# Shaping a minibinder against a universal stress protein

The binder covers an exposed β-strand of a universal stress protein from Pseudomonadota, together with the helices and loops that flank it. The strand is largely hydrophobic and offers backbone groups for hydrogen bonding, while several arginines lie around it.

Target sequence: MYRRILVPVDGSAAASQGLDEAIELASNLKARLRLVHVVEPIVMMPAEAMAGAVIELAEGIRQAGSELLKECEQQVAKAGVEVDRALIEALGRSAGECVVKEAEEAKADLIVCGTHGRRGVRRLLMGSDAEYIVRRAPVPVLLVRHRPSAAAEAA

Starting minibinder, 64 residues: MSKYEGIIVFDLKNKKYESLDDALKKGKVKSVEPFDDDKLAIEMPDDIAIVFREELKKALIKVN

Structure prediction before any mutation:
């Protein structure tokens, strides 16, 4: 039975729906969640080599990611589910690579991802990061389909 | 006879094991398709589980 669930979050509606599913699952299994957010900042260099504006931008990206994680962590904790978080700087890796590596290092036994669209069964609705995760993860992956609003589907 | 004979899934809501064939008949699982050489994609109403073939005897079915 799953005990350590890794949940990538990015602030999108799809990721939010994935987190909601993960909270419900963890509550039923008495599992804990590890929330991960991957930031893909501008190439980082030693401060001596970078202009101050670039350093400030990179810090802003990290700060926004940290705030997102704290909000998600609070949501999980409010539901009574055990949770921790990790902000990951990609530094030349894709977000998918970072998620798989974190699942290995944190010894997760399940990854829960939100995915786009109602057709998420095939390649059309999986981005390159989600495809990397499902093909390369050493653990099962639960893909939660983000359901567009009825107005969006009618369009 | 199903090609999924002997494959067992766990019904999380009722906390019991049942055959993948029964879960398919009951609509708890909508489809099962190959995914790579060593995995299956199990489609449920709201989500898709990508599982290793060796773990199918412990695959989770989330029943709403």

In the starting model, Ile48 and Ile50 in the binder's fifth strand pair through their backbones with target Leu143 and Val141. Each candidate is made from the best design so far, called the incumbent, and compared with it. All structures and rankings here come from prediction, and none reflects a measured affinity.

## 1. Phe10 to Tyr and Glu43 to Asp

With Phe10 changed to Tyr and Glu43 to Asp, the candidate ranks far worse than the start. Binder Phe10, in the first strand, has no lasting contact with the target, whereas Glu43, in the fourth, rests against target Val121 and forms a salt bridge with Arg145. The shorter aspartate may serve these partners less well, but the candidate cannot be placed reliably and neither change is isolated.

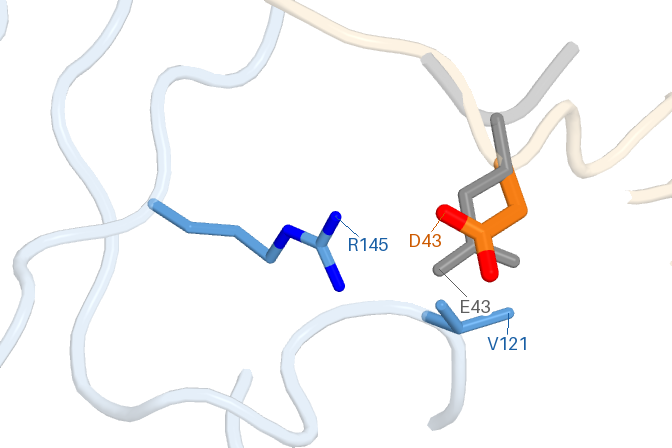
Glu43 to Asp, overlaid on the earlier pose near target Val121 and Arg145, with the old side chain gray, the new one orange and target residues blue. These views use one predicted model apiece and draw its polar contacts as dashes; the text counts only contacts that most of the models share.

## 2. Ala49 to Glu and Phe52 to Trp

Changing Ala49 to Glu and Phe52 to Trp sends computed binding sharply down. Both sit in the binder's fifth strand, where Ala49 grazes target Val141 and Leu142, and Phe52 lies against target Pro138, Val139 and Pro140. A charge beside hydrophobic residues or a bulkier ring could each disturb the fit, although no trustworthy pose emerges to show it.

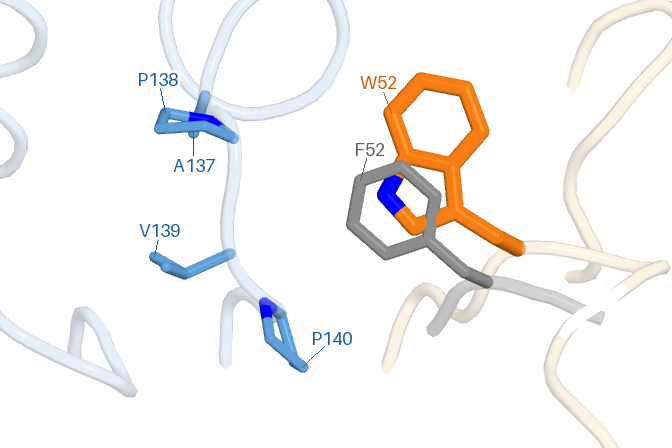
Phe52 to Trp, overlaid on the earlier pose beside target Ala137 through Pro140.

## 3. Glu43 to Asp and Phe52 to Lys

The modelled interaction gets weaker when Glu43 to Asp is combined with Phe52 to Lys. Binder Asp43 keeps the salt bridge to target Arg145 but leaves Val121, and Lys52 gives up the ring's contacts with target Pro138 through Pro140. Lost nonpolar packing at either site is a plausible cause. The starting design remains the incumbent.

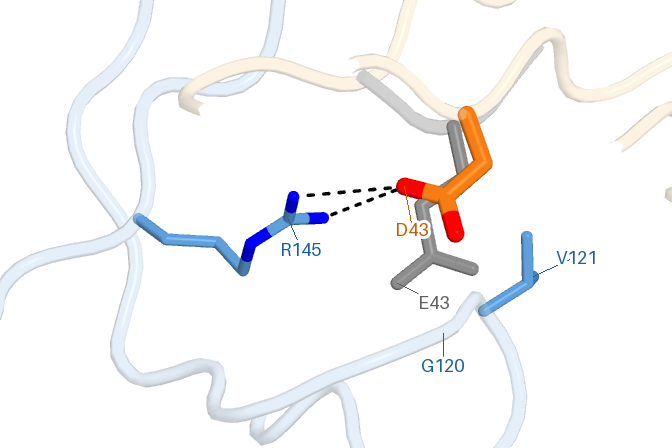
Glu43 to Asp with target Gly120, Val121 and Arg145.

## 4. Ile48 to Ser

The single change Ile48 to Ser greatly increases predicted affinity, and this candidate becomes the incumbent. Binder Ile48 had packed against target Val121 and Leu143 and paired with the backbone of the latter. Serine only brushes target Leu142 through Val144, so its own contacts do not explain the gain.

The binder as a whole shifts, however. Its residues 43 to 45 release their bonds to target Arg145, while Asp47 gains a salt bridge to target Arg147, Lys39 packs against target Arg135, and Lys15 bonds to the backbone of target Asn28. Binder Val51 now pairs with target Val141, as Ile50 did before. Removing a bulky side chain may allow the strand to settle into a more favorable register.

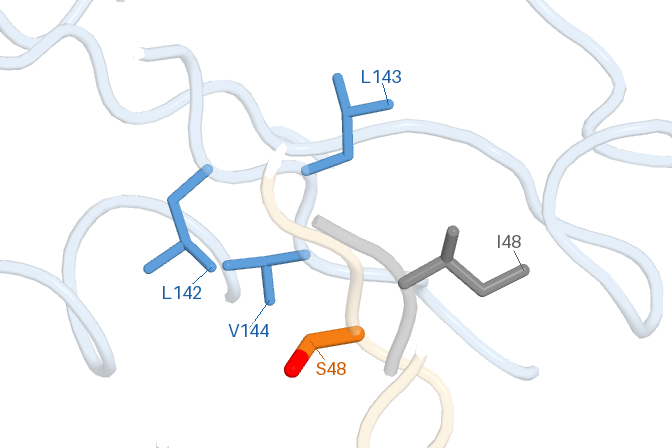
Ile48 to Ser beside target Leu142, Leu143 and Val144, with the old binder overlaid on the new pose.

## 5. Glu43 to Arg and Val51 to Ala

Glu43 to Arg together with Val51 to Ala ranks far worse. In the incumbent, Glu43 lies against target Gly120 and Val121, and Val51 against target Val134. Arginine would bring positive charge toward an arginine-rich region, and alanine would remove packing beside the strand pairing. Both explanations are tentative, since the candidate has no dependable pose.

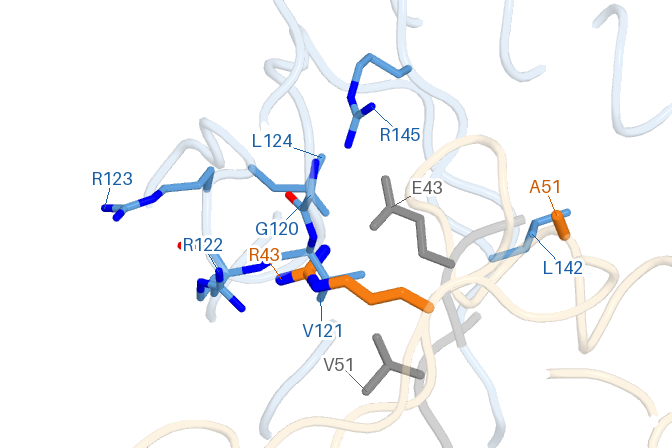
Val51 to Ala and Glu43 to Arg, overlaid on the earlier pose near target Gly120 through Leu124, Leu142 and Arg145.

## 6. Leu12 to Gln and Lys39 to Phe

After Leu12 to Gln and Lys39 to Phe, the modelled interface deteriorates. Leu12, in a binder loop, meets target Leu25, Asn28 and Leu29. Glutamine adds a hydrogen bond to Asn28 but trades Leu29 for Glu24 on that helix. In the binder's fourth strand, Phe39 still lies against target Arg135 but cannot make lysine's hydrogen bond to its backbone. Either loss could outweigh the gains.

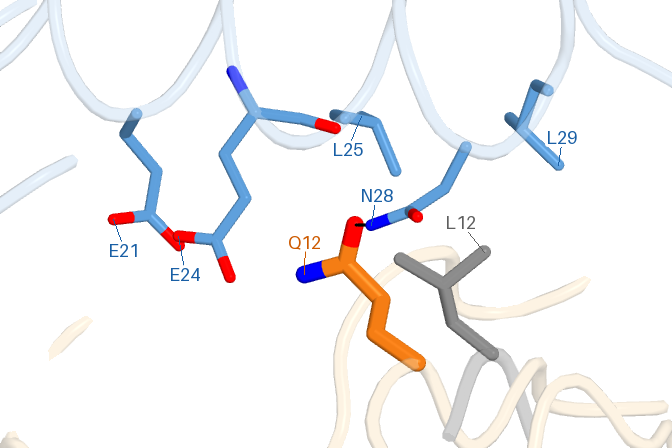
Leu12 to Gln with target Glu21, Glu24, Leu25, Asn28 and Leu29.

## 7. Ala59 to Ile

Changing Ala59 to Ile lowers computed binding. This residue of the binder's sixth strand only skims target Tyr2 as alanine, and reaches target Pro140 as isoleucine. Elsewhere, binder Lys62 gains a salt bridge to target Glu24, and Lys15 loses its bond to target Asn28. These contacts do not clearly account for the decline.

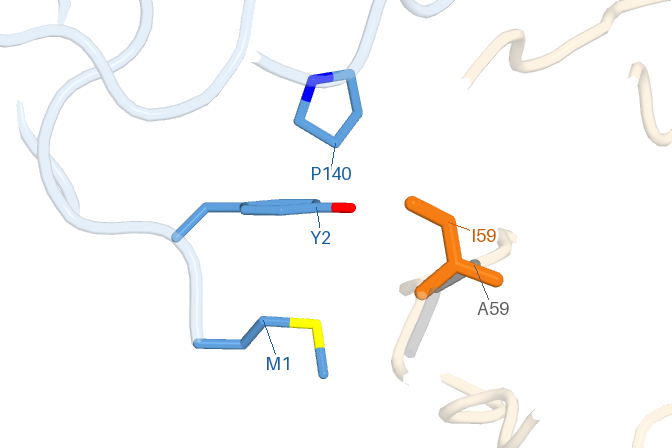
Ala59 to Ile with target Met1, Tyr2 and Pro140.

## 8. Phe10 to Lys and Val51 to Leu

With Phe10 to Lys and Val51 to Leu, predicted affinity decreases steeply. In the shifted pose, binder Phe10 packs against target Met1 and Leu29, which lysine hardly reaches. Binder Leu51 preserves valine's contacts and adds target Leu143. The lost aromatic packing is the more visible cause, though crowding by leucine cannot be excluded.

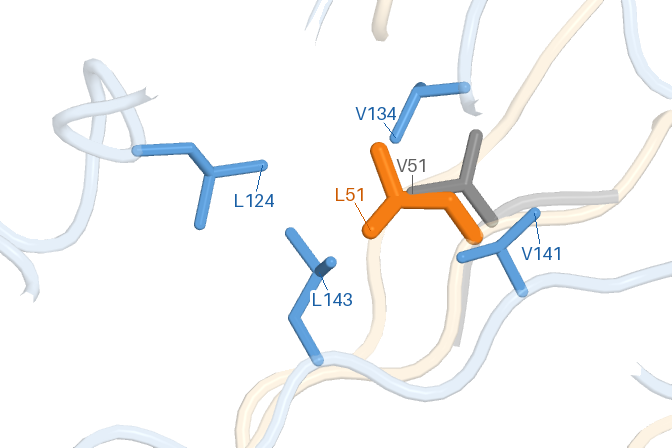
Val51 to Leu with target Leu124, Val134, Val141 and Leu143.

## 9. Phe10 to Tyr and Pro34 to Lys

Pairing Phe10 to Tyr with Pro34 to Lys improves the modelled interface, and both changes are carried forward. Binder Tyr10 keeps a ring against target Met1. In the third strand, Lys34 makes a backbone hydrogen bond to target Arg122, where proline had no stable contact. Binder Phe35 also gains target Leu125, and Asp47 forms a salt bridge with target Arg119.

Replacing proline may free the backbone to approach the target, but credit cannot be assigned to one change. The tyrosine also appears in candidate 1, which suggests that the decline there depends on its partner change or the earlier pose.

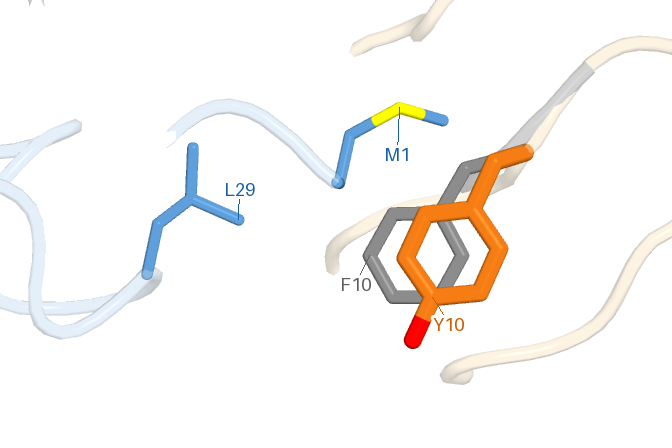
Phe10 to Tyr with target Met1 and Leu29.

## 10. Phe35 to Ser

Phe35 to Ser makes the modelled interaction much weaker. The ring, on the binder's third strand, lies across target Leu125, Val134 and Arg135, and serine holds none of them. The pose moves, and binder Asp36 and Lys39 lose their salt bridge and packing, respectively, with target Arg135. The large side chain appears to anchor this flank.

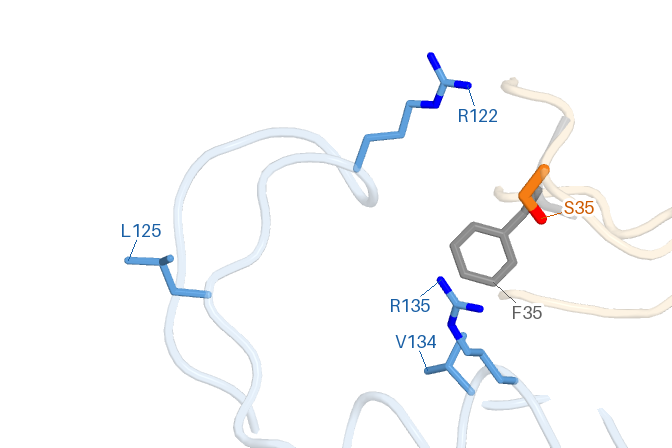
Phe35 to Ser with target Arg122, Leu125, Val134 and Arg135.

## 11. Tyr10 to Trp

Changing Tyr10 to Trp leaves computed binding essentially level, so tyrosine stays. Either ring rests on target Met1, and the larger one finds no additional partner, which may be why it brings no advantage.

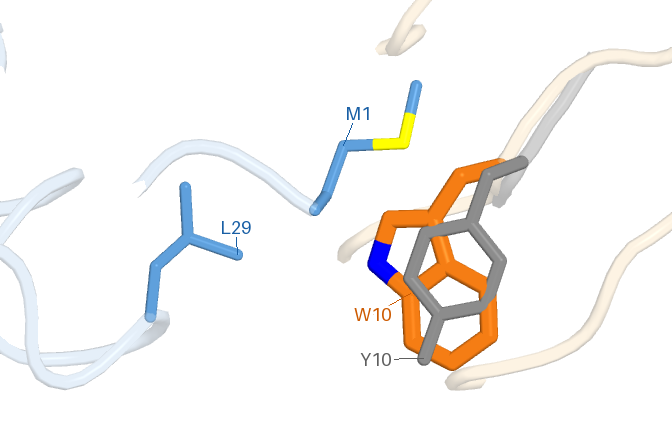
Tyr10 to Trp with target Met1 and Leu29.

## 12. Glu33 to Arg and Asp47 to Glu

The candidate carrying Glu33 to Arg and Asp47 to Glu ranks worse. Binder Asp47 forms salt bridges with target Arg119, Arg145 and Arg147, whereas glutamate merely lies against Arg145. Binder Arg33 loses a faint contact with target Arg122, which it may repel. Side-chain length seems to matter at position 47 even when charge is conserved, although the two effects are not separated.

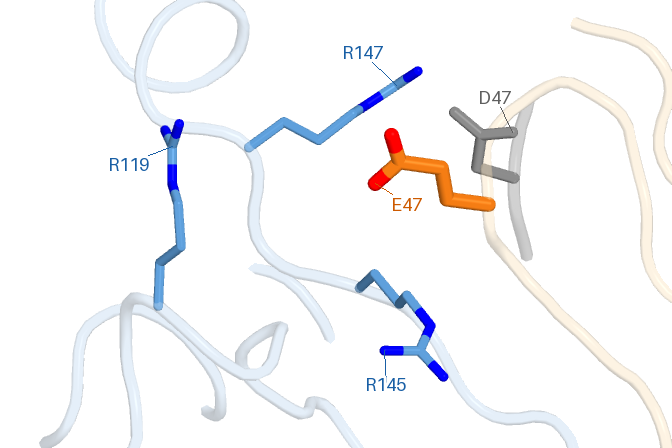
Asp47 to Glu with target Arg119, Arg145 and Arg147.

## 13. Ser31 to Gly and Lys39 to Leu

With Ser31 to Gly and Lys39 to Leu, predicted affinity increases, giving a new incumbent. Binder position 31 has no persistent target contact in either form. Leu39 keeps the packing against target Arg135 and drops the hydrogen bond to its backbone, but binder Arg53 now supplies one. Binder Phe35 meanwhile leaves target Val134 and Arg135.

Leucine may suit the aliphatic stretch of the arginine side chain. Phenylalanine also packs there in the lower-ranked candidate 6, however, and glycine could contribute indirectly.

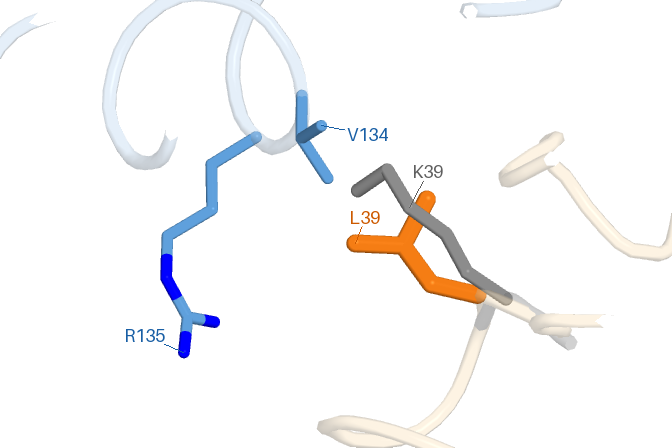
Lys39 to Leu with target Val134 and Arg135.

## 14. Phe35 to Tyr

Phe35 to Tyr ranks about the same and is not retained. Both rings contact target Val121 and Leu125. Tyrosine exchanges packing against target Arg122 for a hydrogen bond to its backbone, while binder Glu33 loses its salt bridge to that arginine. These differences may roughly cancel.

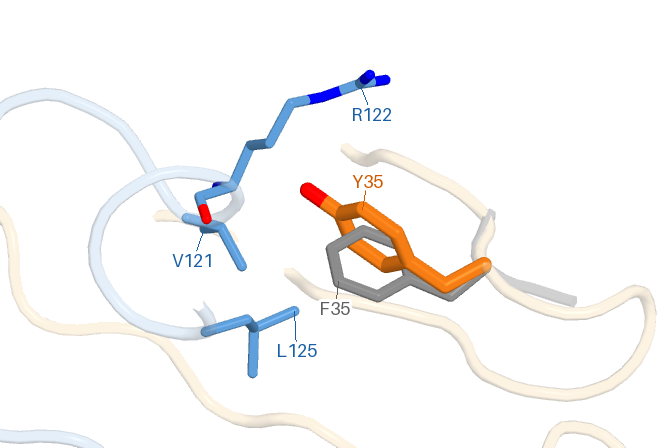
Phe35 to Tyr with target Val121, Arg122 and Leu125.

## 15. Ala59 to Gln

On changing Ala59 to Gln, the modelled interface deteriorates markedly. Alanine lightly touches target Met1 and Tyr2, whereas glutamine hydrogen-bonds to Tyr2 and meets Pro140. Binder Leu12, however, loses target Leu29. As with isoleucine, added local contact accompanies a poorer result, perhaps because a larger residue here disturbs the seating of the binder elsewhere.

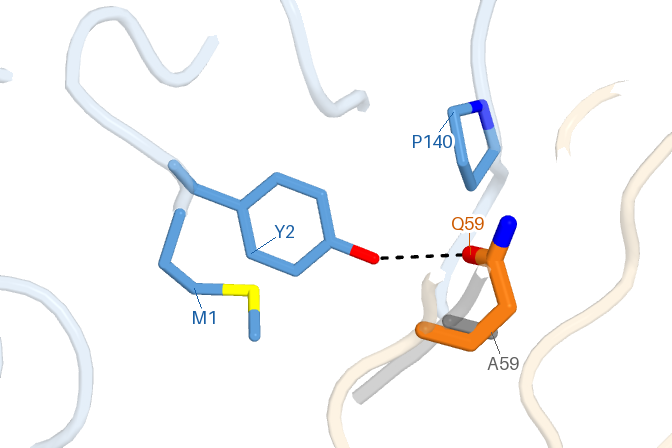
Ala59 to Gln with target Met1, Tyr2 and Pro140.

## 16. Ile50 to Ser and Ala59 to Arg

Combining Ile50 to Ser with Ala59 to Arg drives computed binding far down, and no credible pose is obtained. Binder Ile50 covers target Pro140 and Leu142, a nonpolar patch that serine is unlikely to suit. Arginine again enlarges position 59, beside target Met1 and Tyr2. Either change could be responsible.

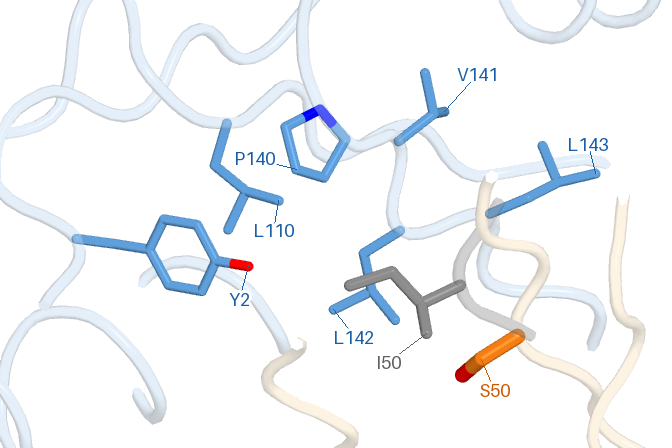
Ile50 to Ser with target Tyr2, Leu110 and Pro140 through Leu143.

## The resulting design and the target's preferences

Candidate 13 is the best overall. It carries Phe10 to Tyr, Ser31 to Gly, Pro34 to Lys, Lys39 to Leu and Ile48 to Ser, ranks far better than the start, and has a confidently predicted interface.

Final sequence: MSKYEGIIVYDLKNKKYESLDDALKKGKVKGVEKFDDDLLAIEMPDDSAIVFREELKKALIKVN

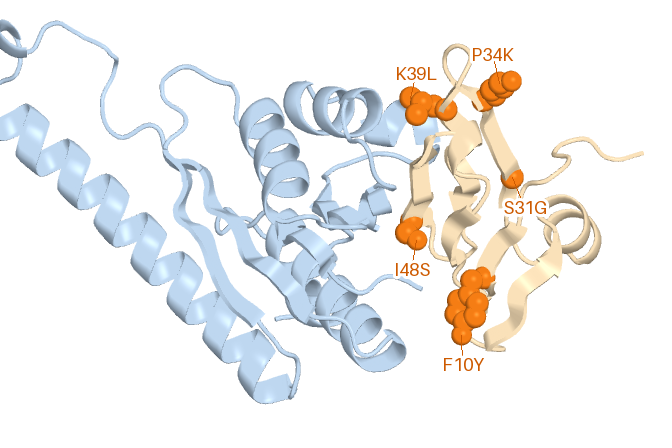
The final complex, with the target pale blue, the binder pale orange and side chains that differ from the start as orange spheres.

The predictions favor an interface built on strand pairing, with binder Ala49 and Val51 bonded to the backbones of target Leu143 and Val141. Hydrophobic side chains at binder positions 50 to 52 cover target Val134, Pro140 and Leu142. Serine is strongly preferred to isoleucine at position 48, the only gain traced to a single change, probably through the shift in pose.

Around this strand, the models favor an aromatic ring at binder position 35, against target Val121 and Leu125, and a small alanine at 59. With less isolated evidence, they also favor a ring at 10 against target Met1, leucines at 12 and 39, and aspartate at 47 facing target Arg145 and Arg147. Binder Glu33 and Asp36 complement target Arg122 and Arg135.

The clearest changes to avoid are removing the ring at 35 and enlarging 59, even when the latter adds contacts. Paired changes also caution against charge at 10, 49 or 52, smaller side chains at 50 or 51, and replacing Glu43 or lengthening Asp47.